User: What surface does this antibody Fv cover on its target, a DUF2577 family protein from Cellulosilyticum?

Target: MINNPYNGILSIIKQQNNTSSPAVVIGKVISNNPLSVSIGELFLDREDLMVNENIKGFNQGDTLAMVPTSNKQKYIILCKVVNL

Starting design: VH: DVQLQESGPSLVKPSQTLSLTCSVTGDSITNGAWSWIRKFPGNRLEYMGYVANPENIYYNPSLKSRISITRDTSKNQYYLDLNSVTTEDTATYYCANLQLTYWGQGTLVTVSA VL: DIVLTQSPATLSVTPGNSVSLSCRASQSIRRKLHWYQQKSHESPRLLIKFADELESGIPSRFSGSGSGTDFTLSINSVETEDFGMYFCQQSELLPPTFGGGTKLEIK

Here is the predicted structure of the unmutated complex.
């Protein structure tokens, strides 16, 4: 039985990391000027969004691959995606 | 500047369809998403839904399948159809942009026998 | 749906005095809370967006504060043109929802 102080610290770190694991989510462009995006019922506006600078623009109905920041105050738009 | 104006009948009988038009000037409706909101007697506001394109439409679940929002880009207009109305649908109806920064003047629709 | 509860329902004030209006959300909406004024026979007018950002053309006597679930609209030195209804509105989740309103009236 390993009973040392590092196990307590590791448990706290693992617990925090588990709650901050990023997942790719799918967003849909509602409007493009100003930019508004929905993820299910979640409504995102320009203050919630960071954009891959290489994306030239957005159209209504574009589907986006997105990732939240670790504090979930912003969502990063990675790219446009399509179903084949 | 963007301007919105509602038009349609001010009186609708129960069980009929309430149909309203919003005319948009000062910008193309293809450049945004467009909302319907209503205000009941007693100052309760309800967001009804928006239209961006035919495949990007949102309806408030409280209205279930009674509501339809459509648009005609050639006329720069969008429309509200609310089916099977009752007296509880009596309200002032507003059109507005998605961000709710530009509003029409509102039109009172009374549902009465 | 996210419920917004405004208090008080009615607020009587003498012009020149300052007031604060409260809006509380049933769950966190971060800073996605907006304030509207509506006078009789007019459409709603946006005053404050995103909790504390003054809309262009709105007098600086209006200000907003708060985050999460508890928000305040403040009017410094109320003027006679300020009487009417005030609504809060959230844009965190669809559907957007509105508070029940606060009536600001002359004392």
């Amino acid at each position: 039985m390993i009973n040392n102080p590092y196990n307590g610290i590791l448990s706290i770190i693992k617990q925090q990391n588990n709650t901050s694991s990023p997942a790719v989510v799918i967003g849909k462009v509602i409007s493009n000027n100003p930019l508004s995006v929905s993820i299910g019922e979640l409504f995102l506006d320009r203050e919630d969004l960071m954009v891959n600078e290489n994306i030239k623009g957005f159209n209504q109905g574009d589907t986006l691959a997105m990732v939240p920041t670790s504090n979930k105050q912003k969502y990063i738009i990675l790219c446009k995606v399509v179903n084949l | 500047d963007v301007q919105l104006q509602e038009s349609g009948p001010s009186l609708v009988k129960p069980s009929q369809t309430l149909s309203l038009t919003c005319s948009v000037t000062g910008d193309s409706i293809t450049n945004g998403a467009w909302s319907w909101i209503r205000k009941f007697p007693g100052n309760r506001l309800e967001y009804m839904g928006y239209v961006a394109n035919p495949e990007n439409i949102y309806y408030n679940p409280s209205l279930k399948s009674r509501i339809s929002i459509t648009r005609d880009t050639s006329k720069n207009q969008y429309y509200l159809d609310l089916n099977s109305v009752t007296t509880e649908d009596t309200a002032t109806y507003y059109c507005a942009n998605l961000q709710l920064t530009y509003w029409g003047q509102g039109t009172l629709v009374t549902v009465s026998a | 749906d996210i419920v917004l509860t405004q208090s008080p329902a009615t607020l009587s004030v003498t012009p020149g005095n300052s007031v604060s209006l409260s809006c509380r959300a049933s769950q966190s909406i971060r800073r996605k809370l907006h304030w509207y004024q509506q006078k009789s026979h007019e459409s709603p007018r946006l005053l404050i967006k995103f909790a504390d950002e003054l809309e262009s053309g709105i007098p600086s006597r209006f200000s907003g504060s708060g985050s999460g679930t508890d928000f305040t609209l403040s009017i410094n030195s109320v003027e006679t043109e300020d009487f009417g209804m005030y609504f809060c509105q959230q844009s965190e989740l669809l559907p957007p929802t509105f508070g029940g309103g606060t009536k600001l009236e002359i004392k």

Expert: It covers several strands and their neighboring loops. With each chain numbered sequentially, the heavy chain meets target K28, I30 and Q60, the light chain follows E41 through the acidic D45, E47 and D48, and both reach F43. All structures and binding changes here are computed, not measured.

User: Is the effect of heavy-chain N to G at position 53 on affinity positive, negative, or null?

Expert: Null, as predicted, so the parent stays. This CDR-H2 asparagine hydrogen-bonds to the backbone of target Q60. Glycine loses that bond, but heavy-chain A52 gains a backbone bond to Q60 and contact with target I30, which may compensate.

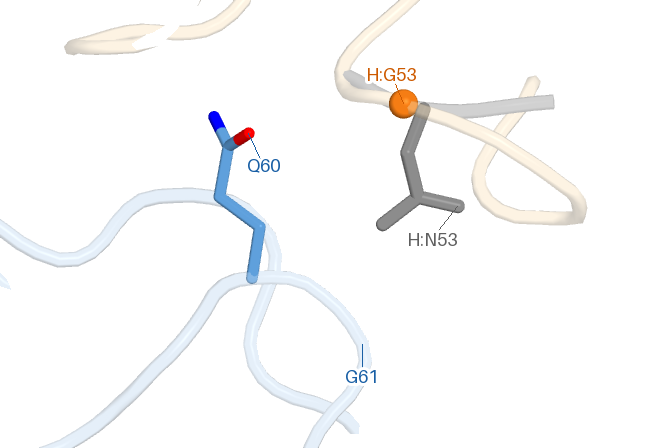
Heavy-chain N to G at position 53 near Q60 and G61, with the old side chain gray, the new orange and target residues blue. These views use one predicted model apiece and draw its polar contacts as dashes; a bond that most other predictions lack is treated as absent in the text.

User: Is the variant with light-chain L to V at position 94 predicted to bind more strongly?

Expert: No, it appears to bind more weakly. This CDR-L3 leucine lies against target E41 and F43 and bonds to E41 backbone to backbone. Valine may be too short, but the variant has no reliable modelled placement to confirm that.

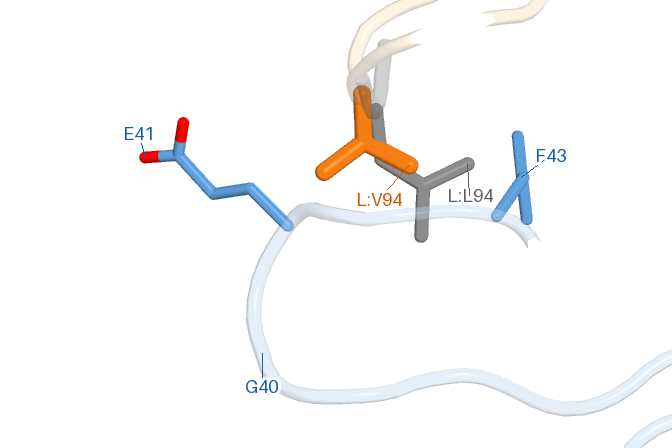
Light-chain L to V at position 94, with target G40, E41 and F43.

User: Rate light-chain R to P at position 30 as a modification to binding.

Expert: Neutral, most likely. The CDR-L1 arginine forms a salt bridge with target D48 and bonds to the Q73 backbone. Proline does neither, and light-chain K32 loses its bridge to target D45. The contacts don't explain why this is tolerated. The parent is unchanged.

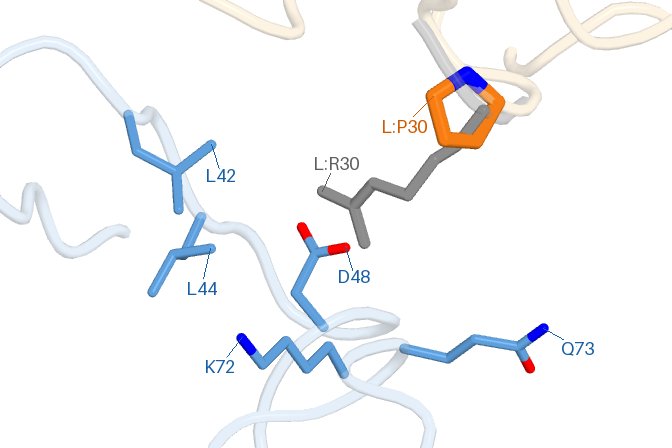
Light-chain R to P at position 30, with target D48, K72 and Q73.

User: Is binding lost with heavy-chain N to Q at position 53?

Expert: No, it's predicted to be preserved, and the parent stands. The longer amide rests against target Q60 instead of bonding to its backbone, while light-chain S91 picks up target F43. As with glycine, asparagine's bond seems dispensable.

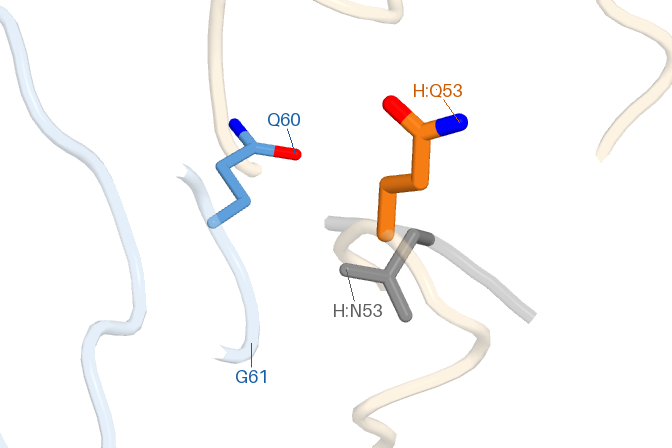
Heavy-chain N to Q at position 53, with target Q60 and G61.

User: Is binding worse or better with heavy-chain L to V at position 98?

Expert: Worse, in the prediction. This CDR-H3 leucine sits against target I30 and F43. Valine still reaches both, and other heavy-chain residues gain contacts with I30 and Q60, so the cause isn't obvious. Perhaps the shorter side chain fills this hydrophobic patch less well.

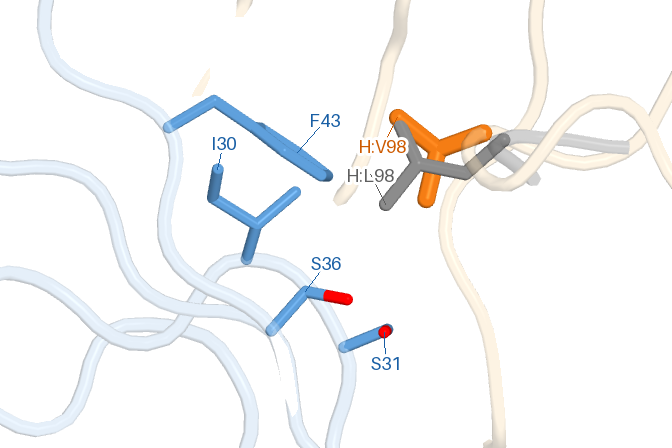
Heavy-chain L to V at position 98, with target I30 and F43.

User: Is light-chain F to Y at position 50 likely to be harmful to binding?

Expert: No, the predicted benefit is large, and this variant becomes the parent. The CDR-L2 phenylalanine lies against target D45 and E47. Tyrosine lies against D45 and R46 and hydrogen-bonds to D45, while light-chain E53 gains a salt bridge with R46. A ring with a hydroxyl probably suits this charged loop better than a bare one.

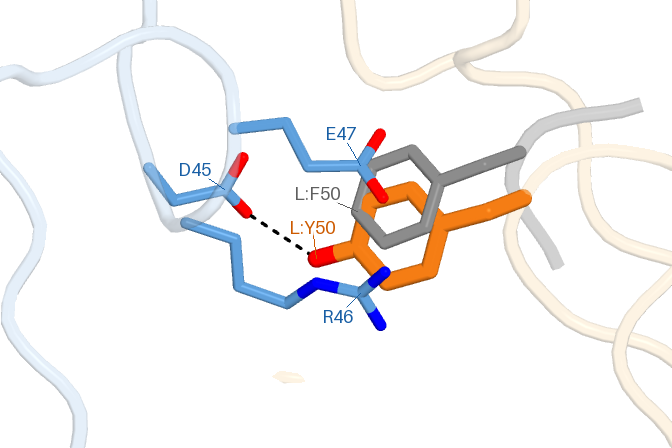
Light-chain F to Y at position 50, with target D45, R46 and E47.

User: Is the effect of light-chain K to N at position 32 positive, negative, or null?

Expert: Negative, by the prediction. The CDR-L1 lysine bridges target D45 and D48 and bonds to the F43 backbone. Asparagine only grazes the aspartates, presumably lacking both the reach and the charge they favor.

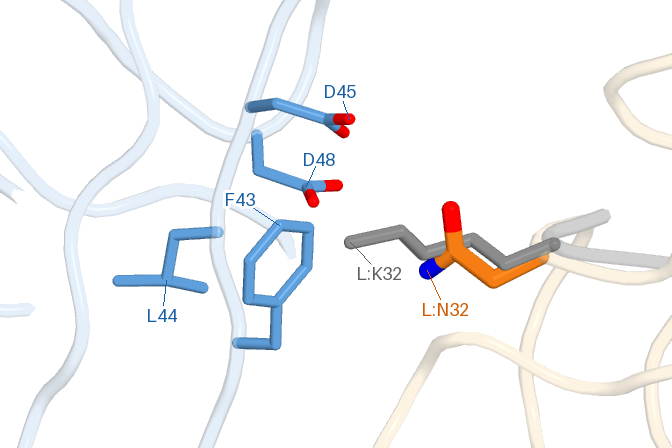
Light-chain K to N at position 32, with target F43, D45 and D48.

User: Is the variant with light-chain Y to D at position 50 predicted to bind more strongly?

Expert: No, it appears weaker. Tyrosine's ring and hydrogen bond give way to a negative charge beside target D45 and E47, which probably repel it. Light-chain E53 loses its bridge to R46, and light-chain K32 loses its F43 bond, though it gains a bridge to E47.

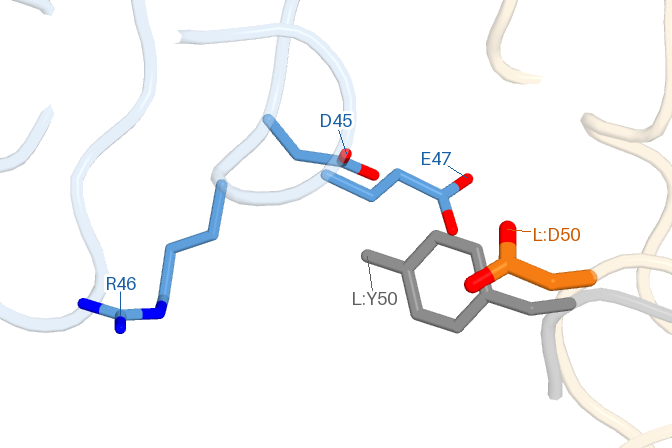
Light-chain Y to D at position 50, with target D45, R46 and E47.

User: Rate this combination: heavy-chain A to L at position 33, with light-chain Y to Q at position 50 and L to Y at position 94.

Expert: Very harmful, most likely. In the parent, the CDR-H1 alanine skims target I30 and Q60, the tyrosine bonds to D45, and the leucine covers E41 and F43. The variant can't be modelled dependably on the target, so its contacts are unknown and no single replacement can be blamed.

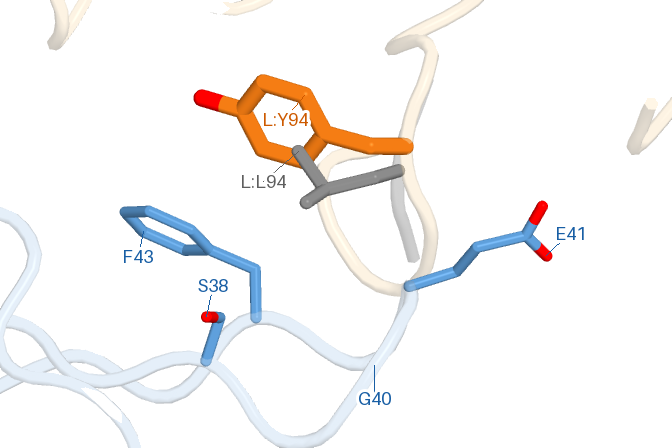
Light-chain L to Y at position 94, with target S38, E41 and F43.

User: Is binding lost with light-chain E to L at position 92?

Expert: No, it's predicted to improve, making this the parent. The CDR-L3 glutamate bonds to target F43 backbone to backbone. Leucine keeps that bond and adds contact with target L42, plausibly a better partner for a hydrophobic side chain than for an acid.

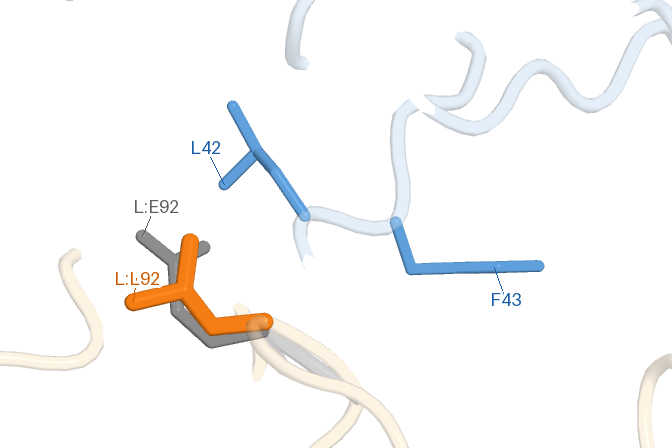
Light-chain E to L at position 92, with target L42 and F43.

User: Is binding worse or better with heavy-chain L to N at position 98?

Expert: Much worse, as modelled. Asparagine hardly reaches target I30 and F43, where leucine sits snugly. Heavy-chain A52 also slips off I30, and light-chain L94 off F43, despite new heavy-chain contacts at Q60. A short polar group seems a poor cover for this patch.

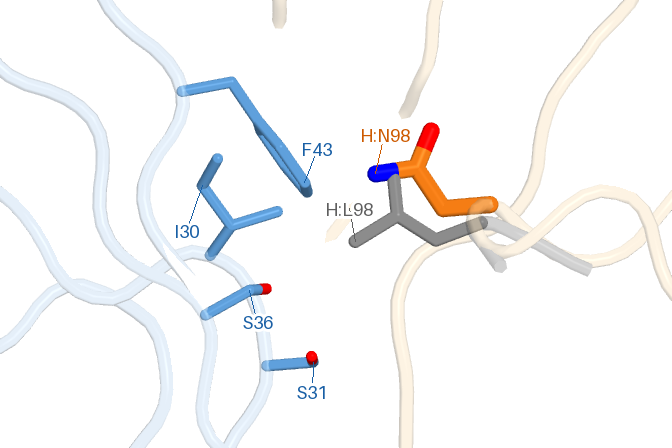
Heavy-chain L to N at position 98, with target I30 and F43.

User: Are heavy-chain G to S at position 32 and L to N at position 98, with light-chain L to F at position 93, likely to be harmful?

Expert: Yes, likely harmful. Serine keeps glycine's backbone bond to target Q60, and phenylalanine touches target L42 as leucine does. Asparagine again makes only faint contact with I30 and F43, and its result alone makes it the likely cause.

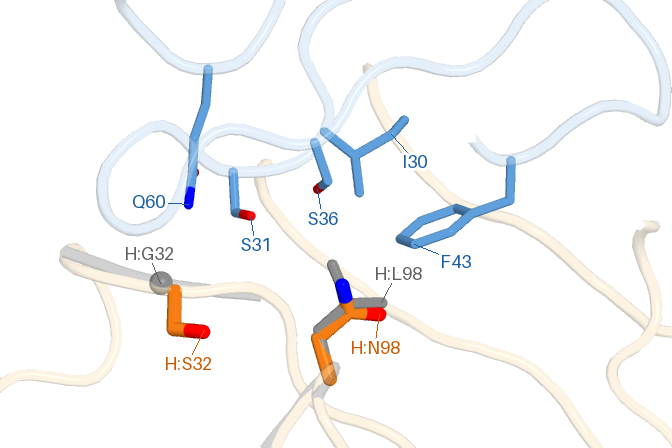
Heavy-chain L to N at position 98 and G to S at position 32, with target I30, F43 and Q60.

User: Is the effect positive, negative, or null for heavy-chain L to N at position 98 and Q to F at position 99, with light-chain L to F at position 93?

Expert: Negative, in the prediction. At CDR-H3 position 99, glutamine bonds to target S31 and touches P34, while phenylalanine spreads over P34, S36, F43 and D45. The light-chain phenylalanine keeps contact with target L42. Together they apparently cannot make up for asparagine's weak hold on I30 and F43.

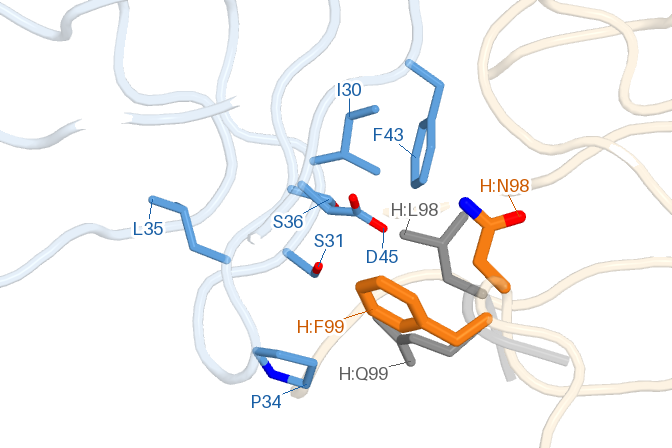
Heavy-chain Q to F at position 99 and L to N at position 98, with target I30, P34, F43 and D45.

User: Is a variant with heavy-chain T to S at position 30 and L to N at position 98, plus light-chain Y to F at position 50, predicted to bind more strongly?

Expert: No, it appears far weaker, and the antibody shifts on the target. Serine loses threonine's slight touch on target Q60, and asparagine drifts from I30 and F43 toward S38, G40 and E41. Phenylalanine leaves the D45 loop for F43. The last two replacements each disfavor binding in earlier comparisons, so both may contribute.

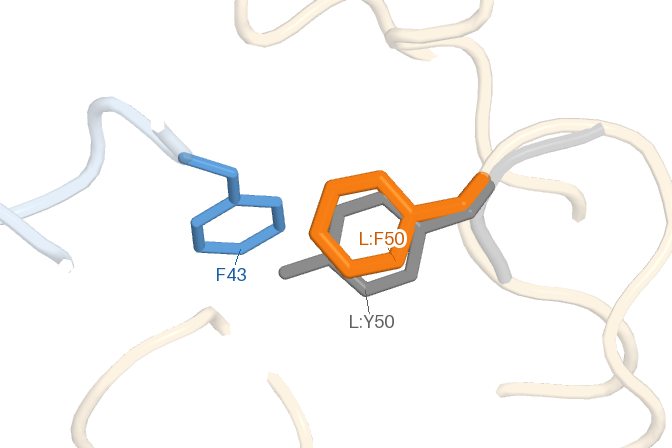
Light-chain Y to F at position 50 near target F43, with the old binder laid onto the new pose.

User: Rate heavy-chain G to H at position 32 and N to D at position 56, with light-chain E to D at position 53.

Expert: Very harmful, most likely. Histidine keeps the backbone bond to target Q60. In CDR-H2, aspartate loses asparagine's close contact with target K28 and its bond to the V29 backbone, and heavy-chain E55 lets go of K28. The shorter light-chain acid no longer bridges target R46. These effects can't be separated.

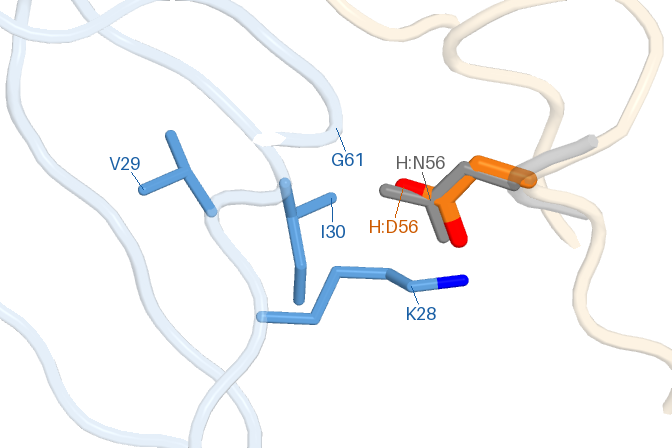
Heavy-chain N to D at position 56, with target K28, V29 and I30.

User: Is binding lost with heavy-chain L to Q at position 98?

Expert: Yes, predicted binding declines sharply. Glutamine touches target I30 and F43 as leucine does and even bonds to S36, but light-chain L94 loses F43. With valine and asparagine, this suggests the site needs both leucine's reach and its nonpolar character.

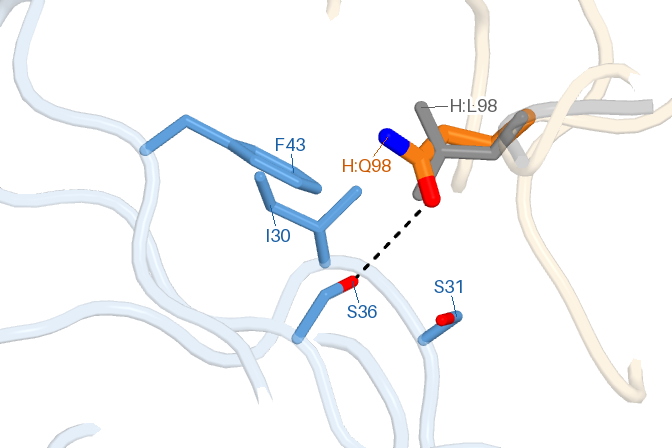
Heavy-chain L to Q at position 98, with target I30, S36 and F43.

User: Is binding worse or better with heavy-chain N to Y at position 53 and Q to K at position 99, plus light-chain P to Q at position 95?

Expert: Better, as predicted, and all three replacements enter the parent. Lysine trades glutamine's contacts with target S31 and P34 for a salt bridge to D45. Tyrosine makes a backbone bond to target Q60, which asparagine only brushes in the parent. Light-chain position 95 has no lasting target contact either way. Light-chain L94 gains target S38, while heavy-chain E55 and N56 lose their bonds to K28 and V29. The added positive charge plausibly helps, but no replacement is isolated.

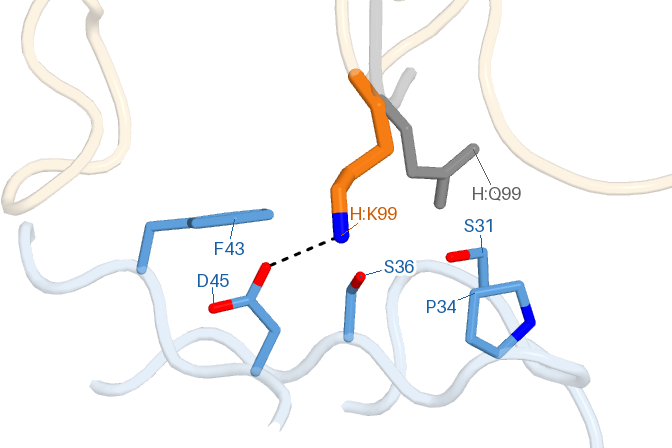
Heavy-chain Q to K at position 99, with target S31, P34 and D45.

User: Is light-chain L to F at position 93 likely to be harmful?

Expert: No, likely neutral, so the parent keeps leucine. In this parent it only skims target E41, L42 and F43. The ring sits more closely against E41 and L42, without a predicted gain.

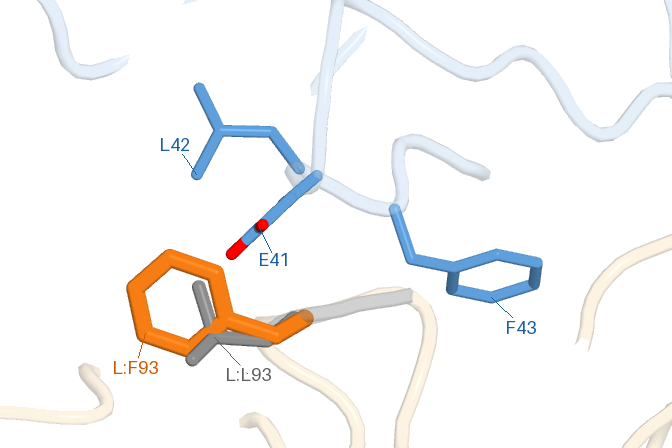
Light-chain L to F at position 93, with target E41, L42 and F43.

User: Which design is best overall, and what does this target want?

Expert: The current parent has a confidently modelled interface and is predicted to bind far better than the start. It carries heavy-chain Y53 and K99 and light-chain Y50, L92 and Q95.

Final design: VH: DVQLQESGPSLVKPSQTLSLTCSVTGDSITNGAWSWIRKFPGNRLEYMGYVAYPENIYYNPSLKSRISITRDTSKNQYYLDLNSVTTEDTATYYCANLKLTYWGQGTLVTVSA VL: DIVLTQSPATLSVTPGNSVSLSCRASQSIRRKLHWYQQKSHESPRLLIKYADELESGIPSRFSGSGSGTDFTLSINSVETEDFGMYFCQQSLLLQPTFGGGTKLEIK

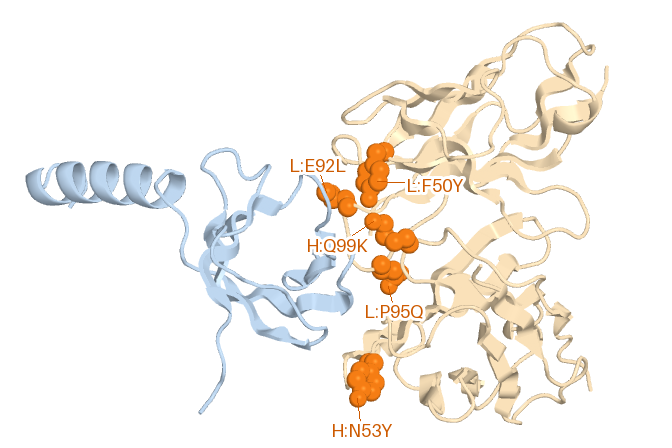
The whole final complex, target pale blue and binder pale orange, with side chains that differ from the start as orange spheres.

The predictions favor leucine at heavy-chain 98 over target I30 and F43. They also favor leucine at light-chain 92 and 94, where the backbone pairs with target F43 and E41. Around target D45 and D48, they favor lysine at light-chain 32, tyrosine at light-chain 50 and, less certainly, lysine at heavy-chain 99. Light-chain E53 complements target R46, though its contribution isn't isolated. Heavy-chain 53 and light-chain 30 and 93 appear more tolerant.

They argue against shorter or polar side chains at heavy-chain 98, valine at light-chain 94, asparagine at light-chain 32, and an acid or a bare phenyl ring at light-chain 50.